The target is a CSD domain-containing protein: MMEGTVKWFNIKKGYGFITGDDGEDYFVHYTAIKDQAFVHDNDRVSFDTAQTERGKQAQNVVPLGD

The starting binder is a nanobody, numbered sequentially along its chain: QVQLVESGGGLVQAGDSLRLSCAASGRTPDLGRMGWFRQAPGKERERVASILLEGDTKDYADSVKGRFTISRDNAKRTLYLQMNTLKPEDTAVYYCAAQAADGSEYWGQGTQVTVSS

Structure prediction before any mutation:
Amino acid sequence: MMEGTVKWFNIKKGYGFITGDDGEDYFVHYTAIKDQAFVHDNDRVSFDTAQTERGKQAQNVVPLGD
Amino acid sequence: QVQLVESGGGLVQAGDSLRLSCAASGRTPDLGRMGWFRQAPGKERERVASILLEGDTKDYADSVKGRFTISRDNAKRTLYLQMNTLKPEDTAVYYCAAQAADGSEYWGQGTQVTVSS
């Protein structure tokens, strides 16, 4: 589990990127966000990392409430 | 400015069905996503069902899969939630919500659903 900040999220397409506290960017699909909460640029989140053929992804994304 | 108004809530017995409606009125922004959320007393608000409007892609919380169905009628600008086989655990205030492409959130005022055993 890692913490990070939503870099940007495209609401119509349902995906975006999170900058992890490790300084790396992680792809996020809206189905990977707990309860599919509405997220905004600069929201703090926790997430699990995964490596895929298309790159680093965030899974089990949970907004941290502030 | 769009306004979302929920209707269809009420007091029912376990096993009953209800259909919630969410009417959108006013100037409609470029909406990206809509959904139904619920909040029971003393609990955090949770997602019940959602729909991406561009592709009509639907998703459900595990606790309601097979019992609830989200749908929409674009001509009437209305989102629906068909709730079948209701359980006491479904008791909550149900909110219709939308997020526009620019990030703006729109929330209805909520409708109470109470399921007695």
């Amino acid at each position: 589990m890692m913490e990070g900040t939503v870099k940007w999220f495209n609401i119509k397409k349902g995906y975006g990127f999170i900058t992890g506290d490790d300084g790396e960017d992680y792809f996020v699909h809206y189905t990977a966000i707990k309860d599919q909460a509405f997220v905004h640029d600069n929201d703090r989140v926790s997430f699990d990392t995964a490596q895929t053929e298309r790159g680093k992804q965030a899974q089990n994304v949970v907004p941290l409430g502030d | 400015q769009v306004q979302l108004v929920e209707s269809g809530g009420g007091l029912v017995q376990a096993g009953d069905s209800l259909r919630l409606s969410c009417a959108a009125s006013g100037r409609t922004p470029d909406l990206g996503r809509m959904g139904w959320f619920r909040q029971a007393p003393g609990k955090e608000r949770e997602r019940v069902a959602s729909i991406l409007l561009e592709g009509d892609t639907k998703d459900y919380a595990d606790s309601v899969k097979g019992r609830f169905t989200i749908s929409r009628d674009n001509a009437k600008r209305t989102l629906y939630l068909q709730m079948n086989t209701l359980k006491p655990e479904d008791t909550a205030v149900y909110y219709c919500a939308a997020q526009a492409a620019d990030g703006s959130e729109y929330w209805g005022q909520g409708t109470q659903v109470t399921v007695s055993s």

All structures and binding effects described here are computed predictions, and none is measured.

## Trial 1: position 103

The variant with aspartate in place of the binder's Gly103 is predicted to behave as a severely compromised binder. Gly103, in CDR3, hydrogen bonds through its backbone to target His40, whereas the variant cannot be placed reliably on the target. One possible cause is repulsion from nearby target Asp41. The starting design remains the parent sequence, the best so far and the basis for the next trial.

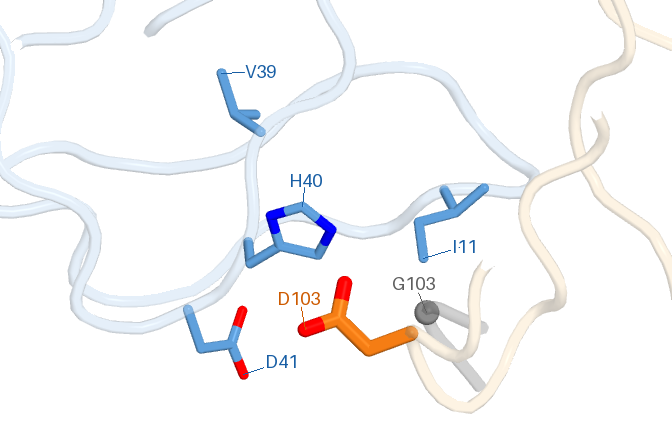
Aspartate in place of Gly103 near target Val39, His40 and Asp41, with the old side chain gray, the new one orange and target residues blue. Dashes in these pictures mark polar contacts in a single prediction; some don't hold up in repeat predictions, and the text doesn't count them.

## Trial 2: positions 30 and 100

Given tyrosine in place of Asp30 and threonine in place of Ala100, binding is expected to be greatly diminished. In the parent sequence, Asp30 of CDR1 forms a salt bridge with target Lys12, while Ala100 of CDR3 only grazes target Ile11. No dependable complex emerges. Losing the charge pair may matter, but the two replacements cannot be judged separately.

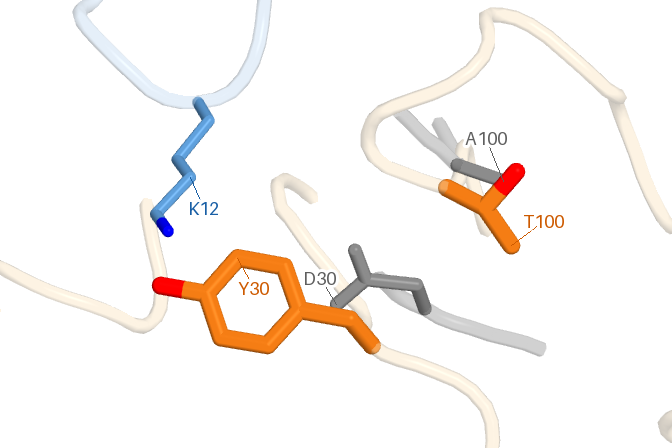
Tyrosine in place of Asp30 and threonine in place of Ala100, with target Lys12.

## Trial 3: position 54

Modelling tryptophan in place of Glu54 suggests much poorer binding. This CDR2 glutamate pairs with target Lys13, and the variant has no convincing binding position. A bulky, neutral ring cannot form a salt bridge and probably suits this lysine-bearing loop poorly.

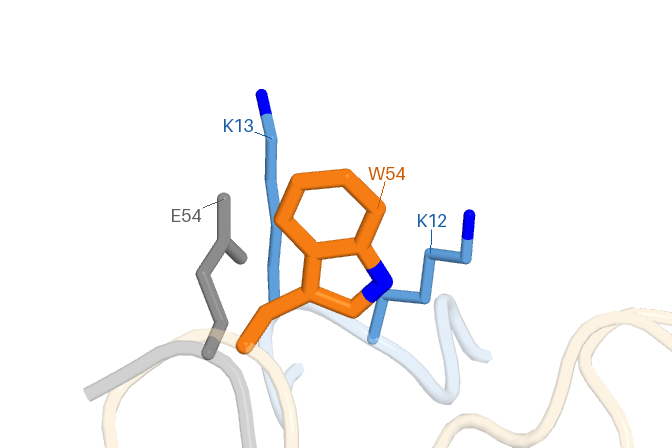
Tryptophan in place of Glu54, with target Lys12 and Lys13.

## Trial 4: positions 33 and 103

Applied together, threonine in place of Arg33 and glutamine in place of Gly103 are predicted to benefit binding. In CDR1, Arg33 hydrogen bonds to the backbone of target Gln36 and Ala37 and lies against Gln36 and Phe38. The shorter threonine only brushes target Ile11 and Phe38. Gln103, however, reaches much farther than glycine, resting on target Ile11 and His40 and hydrogen bonding to target Asp41 and the backbone of Phe9 and Asp41.

Elsewhere, the binder's Leu52 and Thr57 gain backbone hydrogen bonds to target Tyr30, while its Arg47, Ser50 and Asp59 lose contacts with target Gln36. Glutamine's neutral amide, both donor and acceptor, plausibly fits where aspartate does not, though its effect is not isolated. Both replacements enter the parent sequence.

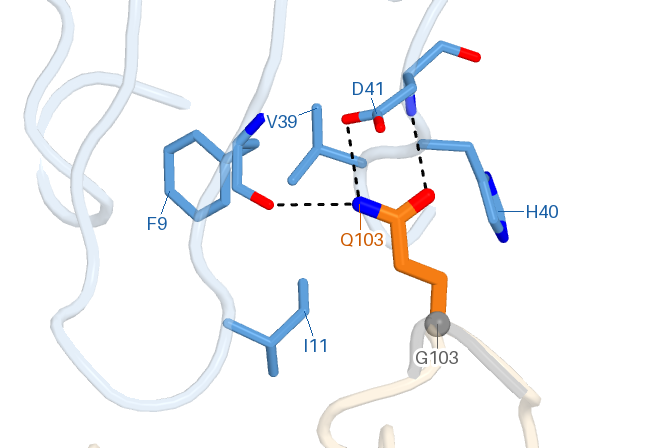
Glutamine in place of Gly103, with target Phe9, Ile11, His40 and Asp41.

## Trial 5: positions 32, 98 and 101

With alanine in place of Gly32, asparagine in place of Ala98 and proline in place of Ala101, predicted affinity trails far behind that of the parent sequence. Ala101 rests against target Lys12, while the other two hardly reach the target. The variant's placement is uncertain, perhaps because added bulk or proline's rigid backbone reshapes the loops.

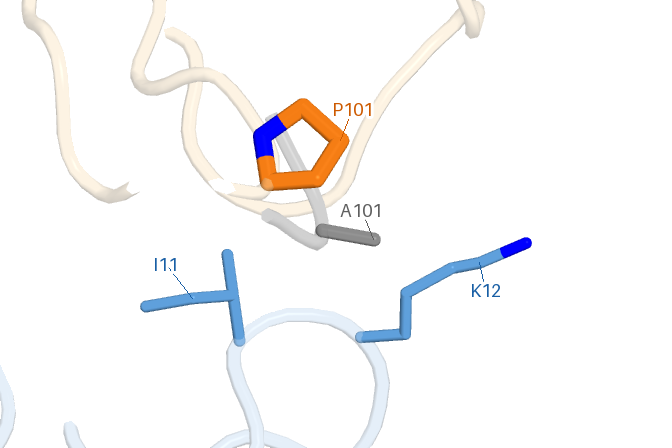
Proline in place of Ala101, overlaid on the parent sequence's pose, with target Ile11 and Lys12.

## Trial 6: positions 97 and 105

The variant with isoleucine in place of Ala97 and aspartate in place of Glu105 is dropped, as its computed binding is far worse. Both original CDR3 residues touch target Phe38, and Glu105 also hydrogen bonds to target His40. No trustworthy complex results. Isoleucine may crowd the phenyl ring, or the shorter aspartate may fall short of the histidine.

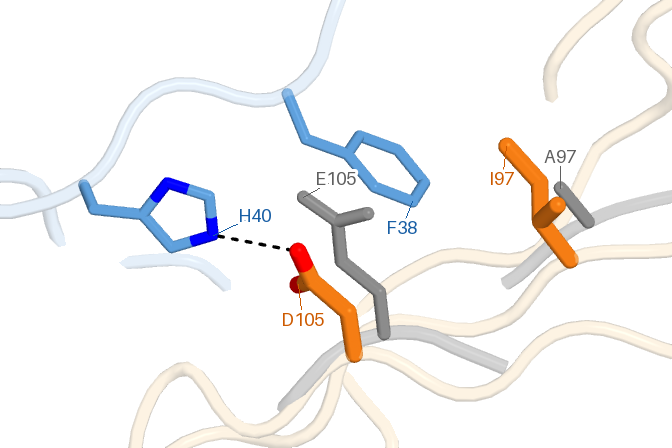
Aspartate in place of Glu105 and isoleucine in place of Ala97, with target Phe38 and His40.

## Trial 7: positions 31 and 32

The variant with threonine in place of Leu31 and aspartate in place of Gly32 is modelled as a badly compromised binder. Both original CDR1 residues skim target Lys12, and Gly32 also skims Ile11. These faint contacts do not explain why the variant lacks a reliable pose.

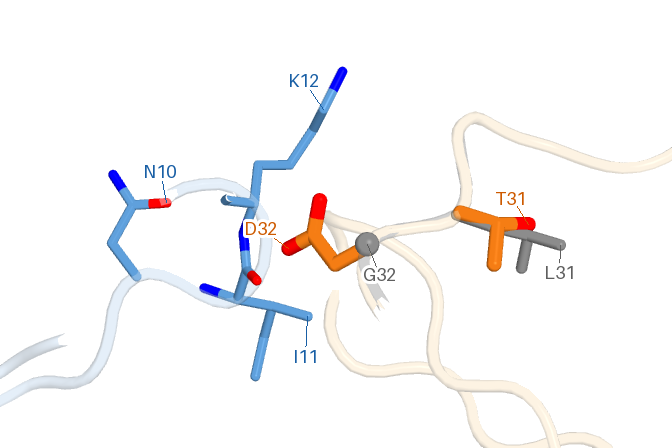
Aspartate in place of Gly32 and threonine in place of Leu31, overlaid on the parent sequence's pose, with target Asn10, Ile11 and Lys12.

## Trial 8: position 30

Given serine in place of Asp30, sharply diminished binding is expected. Serine is small and polar but cannot keep the salt bridge to target Lys12, and no clear binding position emerges. Because this replacement stands alone, it suggests that the charge pair matters in this parent sequence.

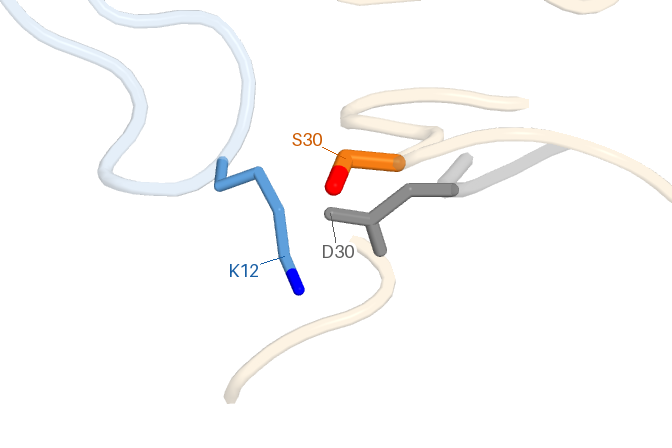
Serine in place of Asp30, overlaid on the parent sequence's pose, with target Lys12.

## Trial 9: positions 31, 57 and 99

Modelling valine in place of Leu31, leucine in place of Thr57 and lysine in place of Gln99 suggests far poorer binding. Leu31 is peripheral, Thr57 contacts target Tyr30, and Gln99 of CDR3 lies against target Ile11 and Phe38 while hydrogen bonding to the Val39 backbone. The variant cannot be positioned with confidence. Burying a charge against hydrophobic residues is one possible cause.

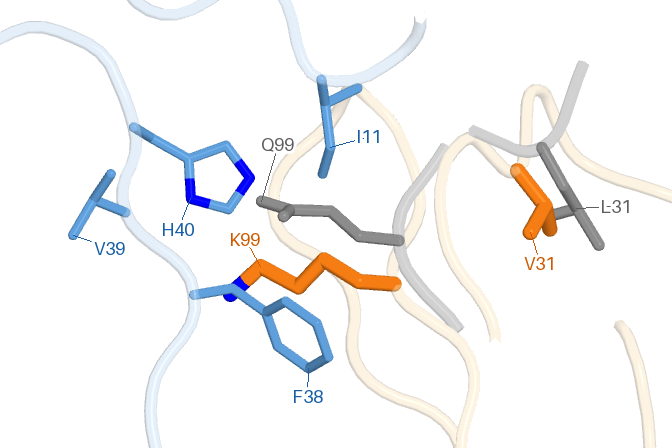
Lysine in place of Gln99 and valine in place of Leu31, with target Ile11, Phe38 and Val39.

## Trial 10: position 57

Applied to this binder, isoleucine in place of Thr57 is predicted to be beneficial for binding. Like threonine, it sits against target Tyr30 and hydrogen bonds to it through the CDR2 backbone. The binder's Glu105 loses its packing against target His40, so the contacts alone do not explain the gain. Isoleucine keeps threonine's branched shape, and its more hydrophobic surface may better suit the aromatic ring. It joins the parent sequence.

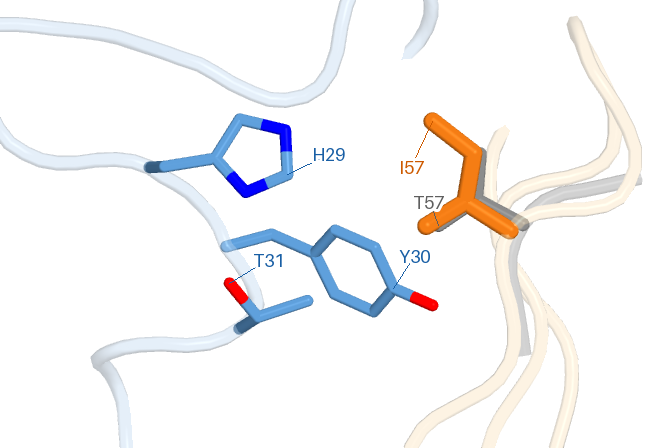
Isoleucine in place of Thr57, with target His29, Tyr30 and Thr31.

## Trial 11: positions 30, 32 and 52

The computed affinity conferred by glutamate in place of Asp30, alanine in place of Gly32 and tyrosine in place of Leu52 falls far below that of the parent sequence. Leu52, in CDR2, fits against target Lys13, Gly14 and Tyr30, where a ring may be too large. Glutamate keeps the charge facing target Lys12 but lengthens its reach, and alanine restricts a flexible position. Without a dependable structure, the cause stays open.

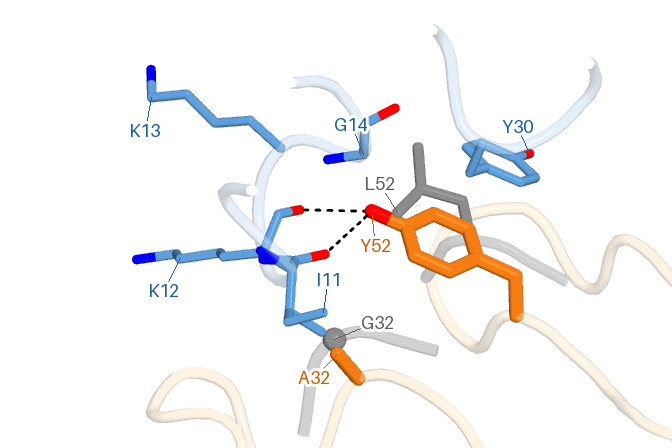
Tyrosine in place of Leu52 and alanine in place of Gly32, with target Lys12, Lys13, Gly14 and Tyr30.

## Trial 12: positions 31, 51 and 52

The variant with phenylalanine in place of Leu31, tyrosine in place of Ile51 and methionine in place of Leu52 is set aside, with worse predicted binding. Both new rings remain at the margin of the interface. Met52 still touches target Tyr30 but lacks Leu52's backbone hydrogen bond to it and its packing against target Lys13 and Gly14. The binder's Ile57 also loses its bond to that tyrosine. New contacts from binder Thr33 and Ser50 to target Tyr30, and from Ile57 to target Thr31, apparently do not compensate.

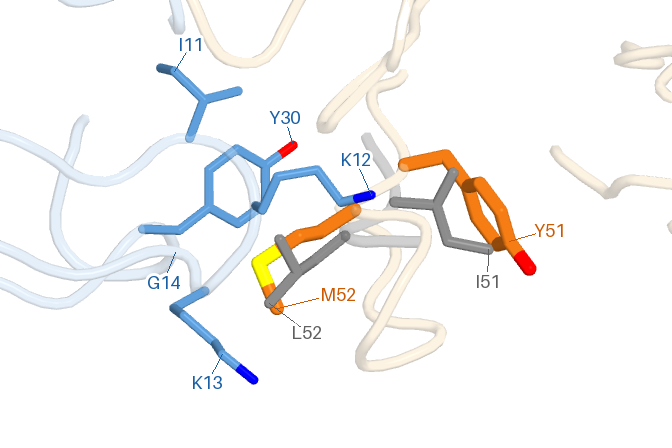
Methionine in place of Leu52 and tyrosine in place of Ile51, with target Lys13, Gly14 and Tyr30.

## Trial 13: positions 30 and 100

The variant with tryptophan in place of Asp30 and phenylalanine in place of Ala100 is predicted to be a much weaker binder. It gives up the salt bridge to target Lys12, adds bulk near target Ile11 and has no reliable pose. Either replacement could be responsible.

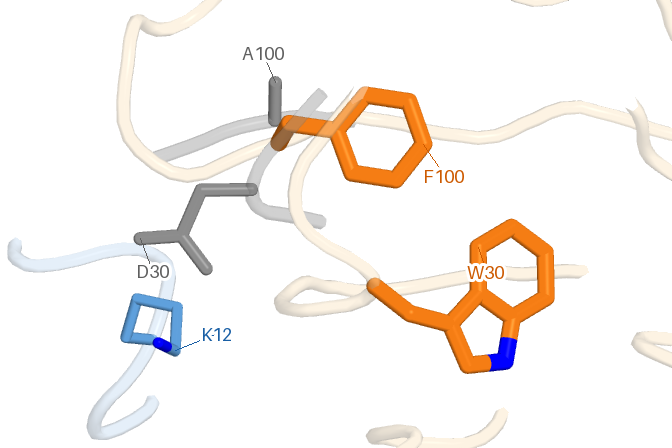
Tryptophan in place of Asp30 and phenylalanine in place of Ala100, overlaid on the parent sequence's pose, with target Lys12.

## Trial 14: positions 33, 59 and 101

Given arginine in place of Thr33, threonine in place of Asp59 and glutamate in place of Ala101, improved binding is expected. The restored Arg33 again reaches target Gln36 and Phe38, hydrogen bonding to the Gln36 backbone. In CDR2, position 59 trades contact with target Thr31 and a salt bridge with Lys34 for packing and a hydrogen bond with Gln36. Glu101 rests on target Lys12 as alanine does, now with a complementary charge.

The binder's framework Arg47 gains contacts with target Asp35 and Gln36, while its Asp30 leaves target Lys12 and its Leu52 no longer presses against target Lys13. The Asp30 salt bridge thus seems dispensable in this setting. All three replacements pass into the parent sequence, and none can be credited alone.

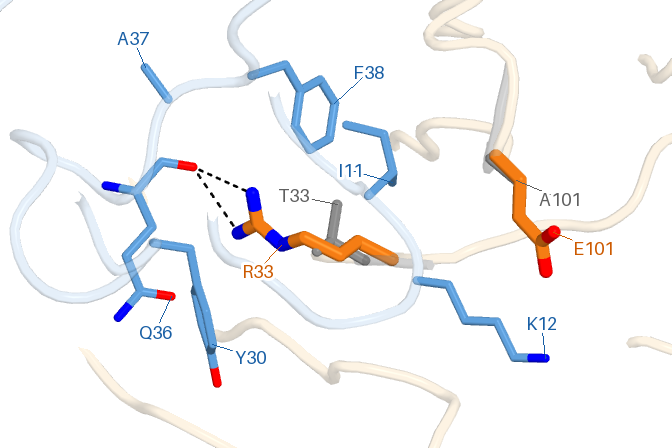
Arginine in place of Thr33 and glutamate in place of Ala101, with target Lys12, Gln36 and Phe38.

## Trial 15: positions 32 and 100

Modelling proline in place of Gly32 and glycine in place of Ala100 suggests poorer binding. Proline meets target Ile11 and Lys12 more fully, and position 100 stays marginal. The binder's Arg47 swaps its backbone hydrogen bond to target Asp35 for a salt bridge and loses packing with Gln36, while binder Glu54 loses packing with target Lys12. Altered loop flexibility may outweigh the added contacts, including new ones to target Tyr30.

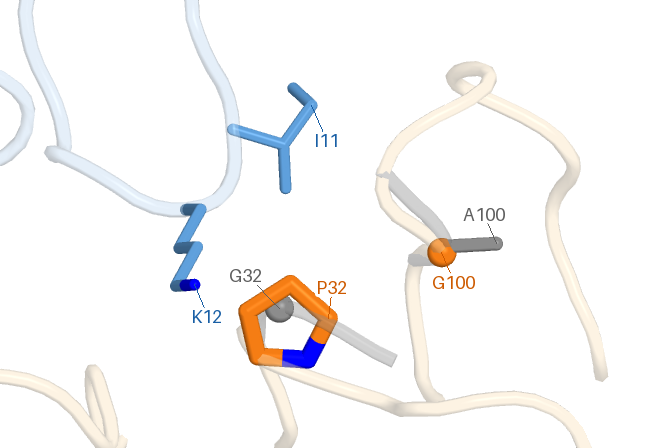
Proline in place of Gly32 and glycine in place of Ala100, with target Ile11 and Lys12.

## Trial 16: positions 32, 52 and 97

Applied together, threonine in place of Gly32, phenylalanine in place of Leu52 and tyrosine in place of Ala97 are predicted to be highly detrimental to binding. Leu52 and Ala97 already touch target Tyr30 and Phe38, respectively. All three replacements add bulk, so crowding may explain the lack of a convincing complex.

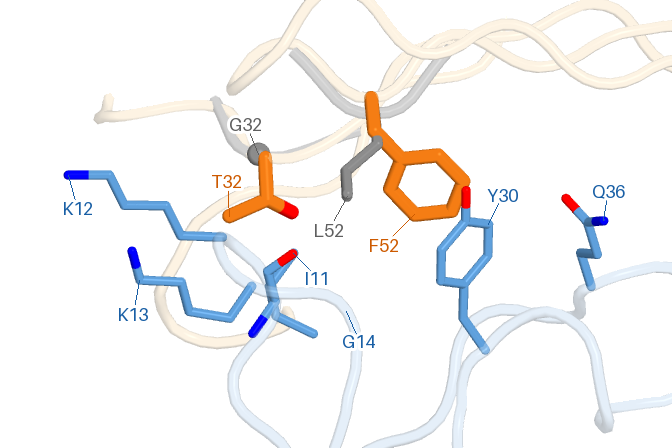
Phenylalanine in place of Leu52 and threonine in place of Gly32, overlaid on the parent sequence's pose, with target Ile11, Lys12 and Tyr30.

## Trial 17: position 99

The predicted affinity conferred by isoleucine in place of Gln99 roughly equals that of the parent sequence. Isoleucine keeps the packing against target Ile11 and Phe38 but loses the hydrogen bond to the Val39 backbone, while binder Arg33 gains contact with target Tyr30. A better hydrophobic match may offset the lost bond. The parent sequence keeps Gln99.

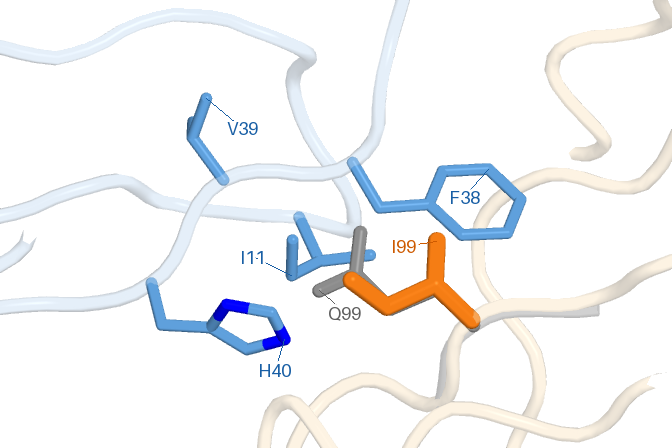
Isoleucine in place of Gln99, with target Ile11, Phe38 and Val39.

## Trial 18: positions 33, 52 and 103

The variant with lysine in place of Arg33, methionine in place of Leu52 and arginine in place of Gln103 is dropped, with far worse computed binding. The original residues engage target Gln36, Tyr30 and Asp41, respectively, and the variant has no dependable placement. Arginine may be too long to reproduce glutamine's hydrogen bonds, but the other replacements could also contribute.

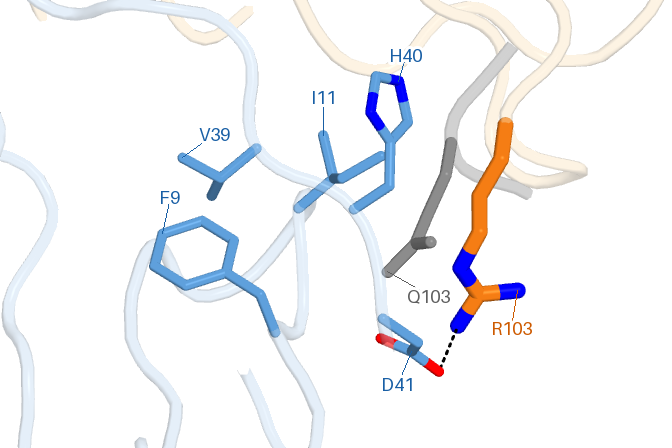
Arginine in place of Gln103, with target Phe9, Ile11, His40 and Asp41.

## What the target wants

The best design carries isoleucine in place of Thr57, threonine in place of Asp59, glutamate in place of Ala101 and glutamine in place of Gly103. It comes from trial 14 and is predicted to bind far better than the starting nanobody.

Its sequence is: QVQLVESGGGLVQAGDSLRLSCAASGRTPDLGRMGWFRQAPGKERERVASILLEGDIKTYADSVKGRFTISRDNAKRTLYLQMNTLKPEDTAVYYCAAQAEDQSEYWGQGTQVTVSS

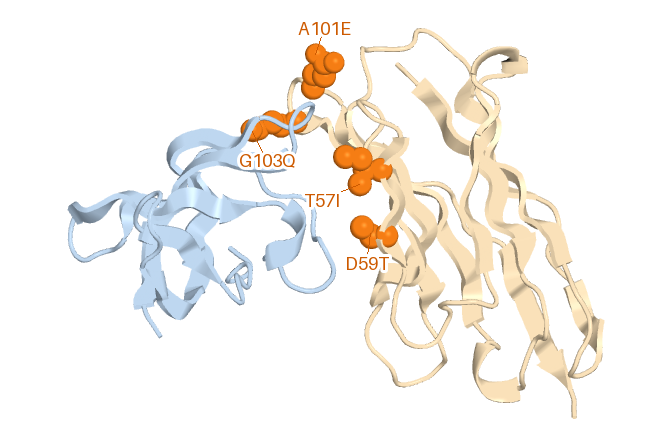
The final complex, with the target pale blue, the binder pale orange and side chains that differ from the start as orange spheres.

The predictions favor surrounding target Phe38 with the binder's aromatic Phe37 and Trp107, a small Ala97, and the longer side chains of Arg33, Gln99 and Glu105, with isoleucine about as good at 99. Nearby, they favor a neutral amide at binder position 103 for hydrogen bonds to target Phe9 and Asp41, and glutamate at 105 for target His40.

Near target Tyr30, they favor aliphatic side chains, Leu52 and Ile57, the latter being the only gain traced to a single replacement. Target Asp35 and Gln36 take polar partners from the binder's Arg33, Arg47 and Thr59. Target Lys12 and Lys13 suit acidic neighbors, with Glu54 finally bridging both and Glu101 lying against Lys12.

The predictions disfavor aspartate at binder position 103 and the removal of an acid that is paired with either of those lysines. Less certainly, since these replacements come in groups, they disfavor replacing Gly32, placing rings at 52, enlarging Ala97, or putting a positive charge at 99 or 103.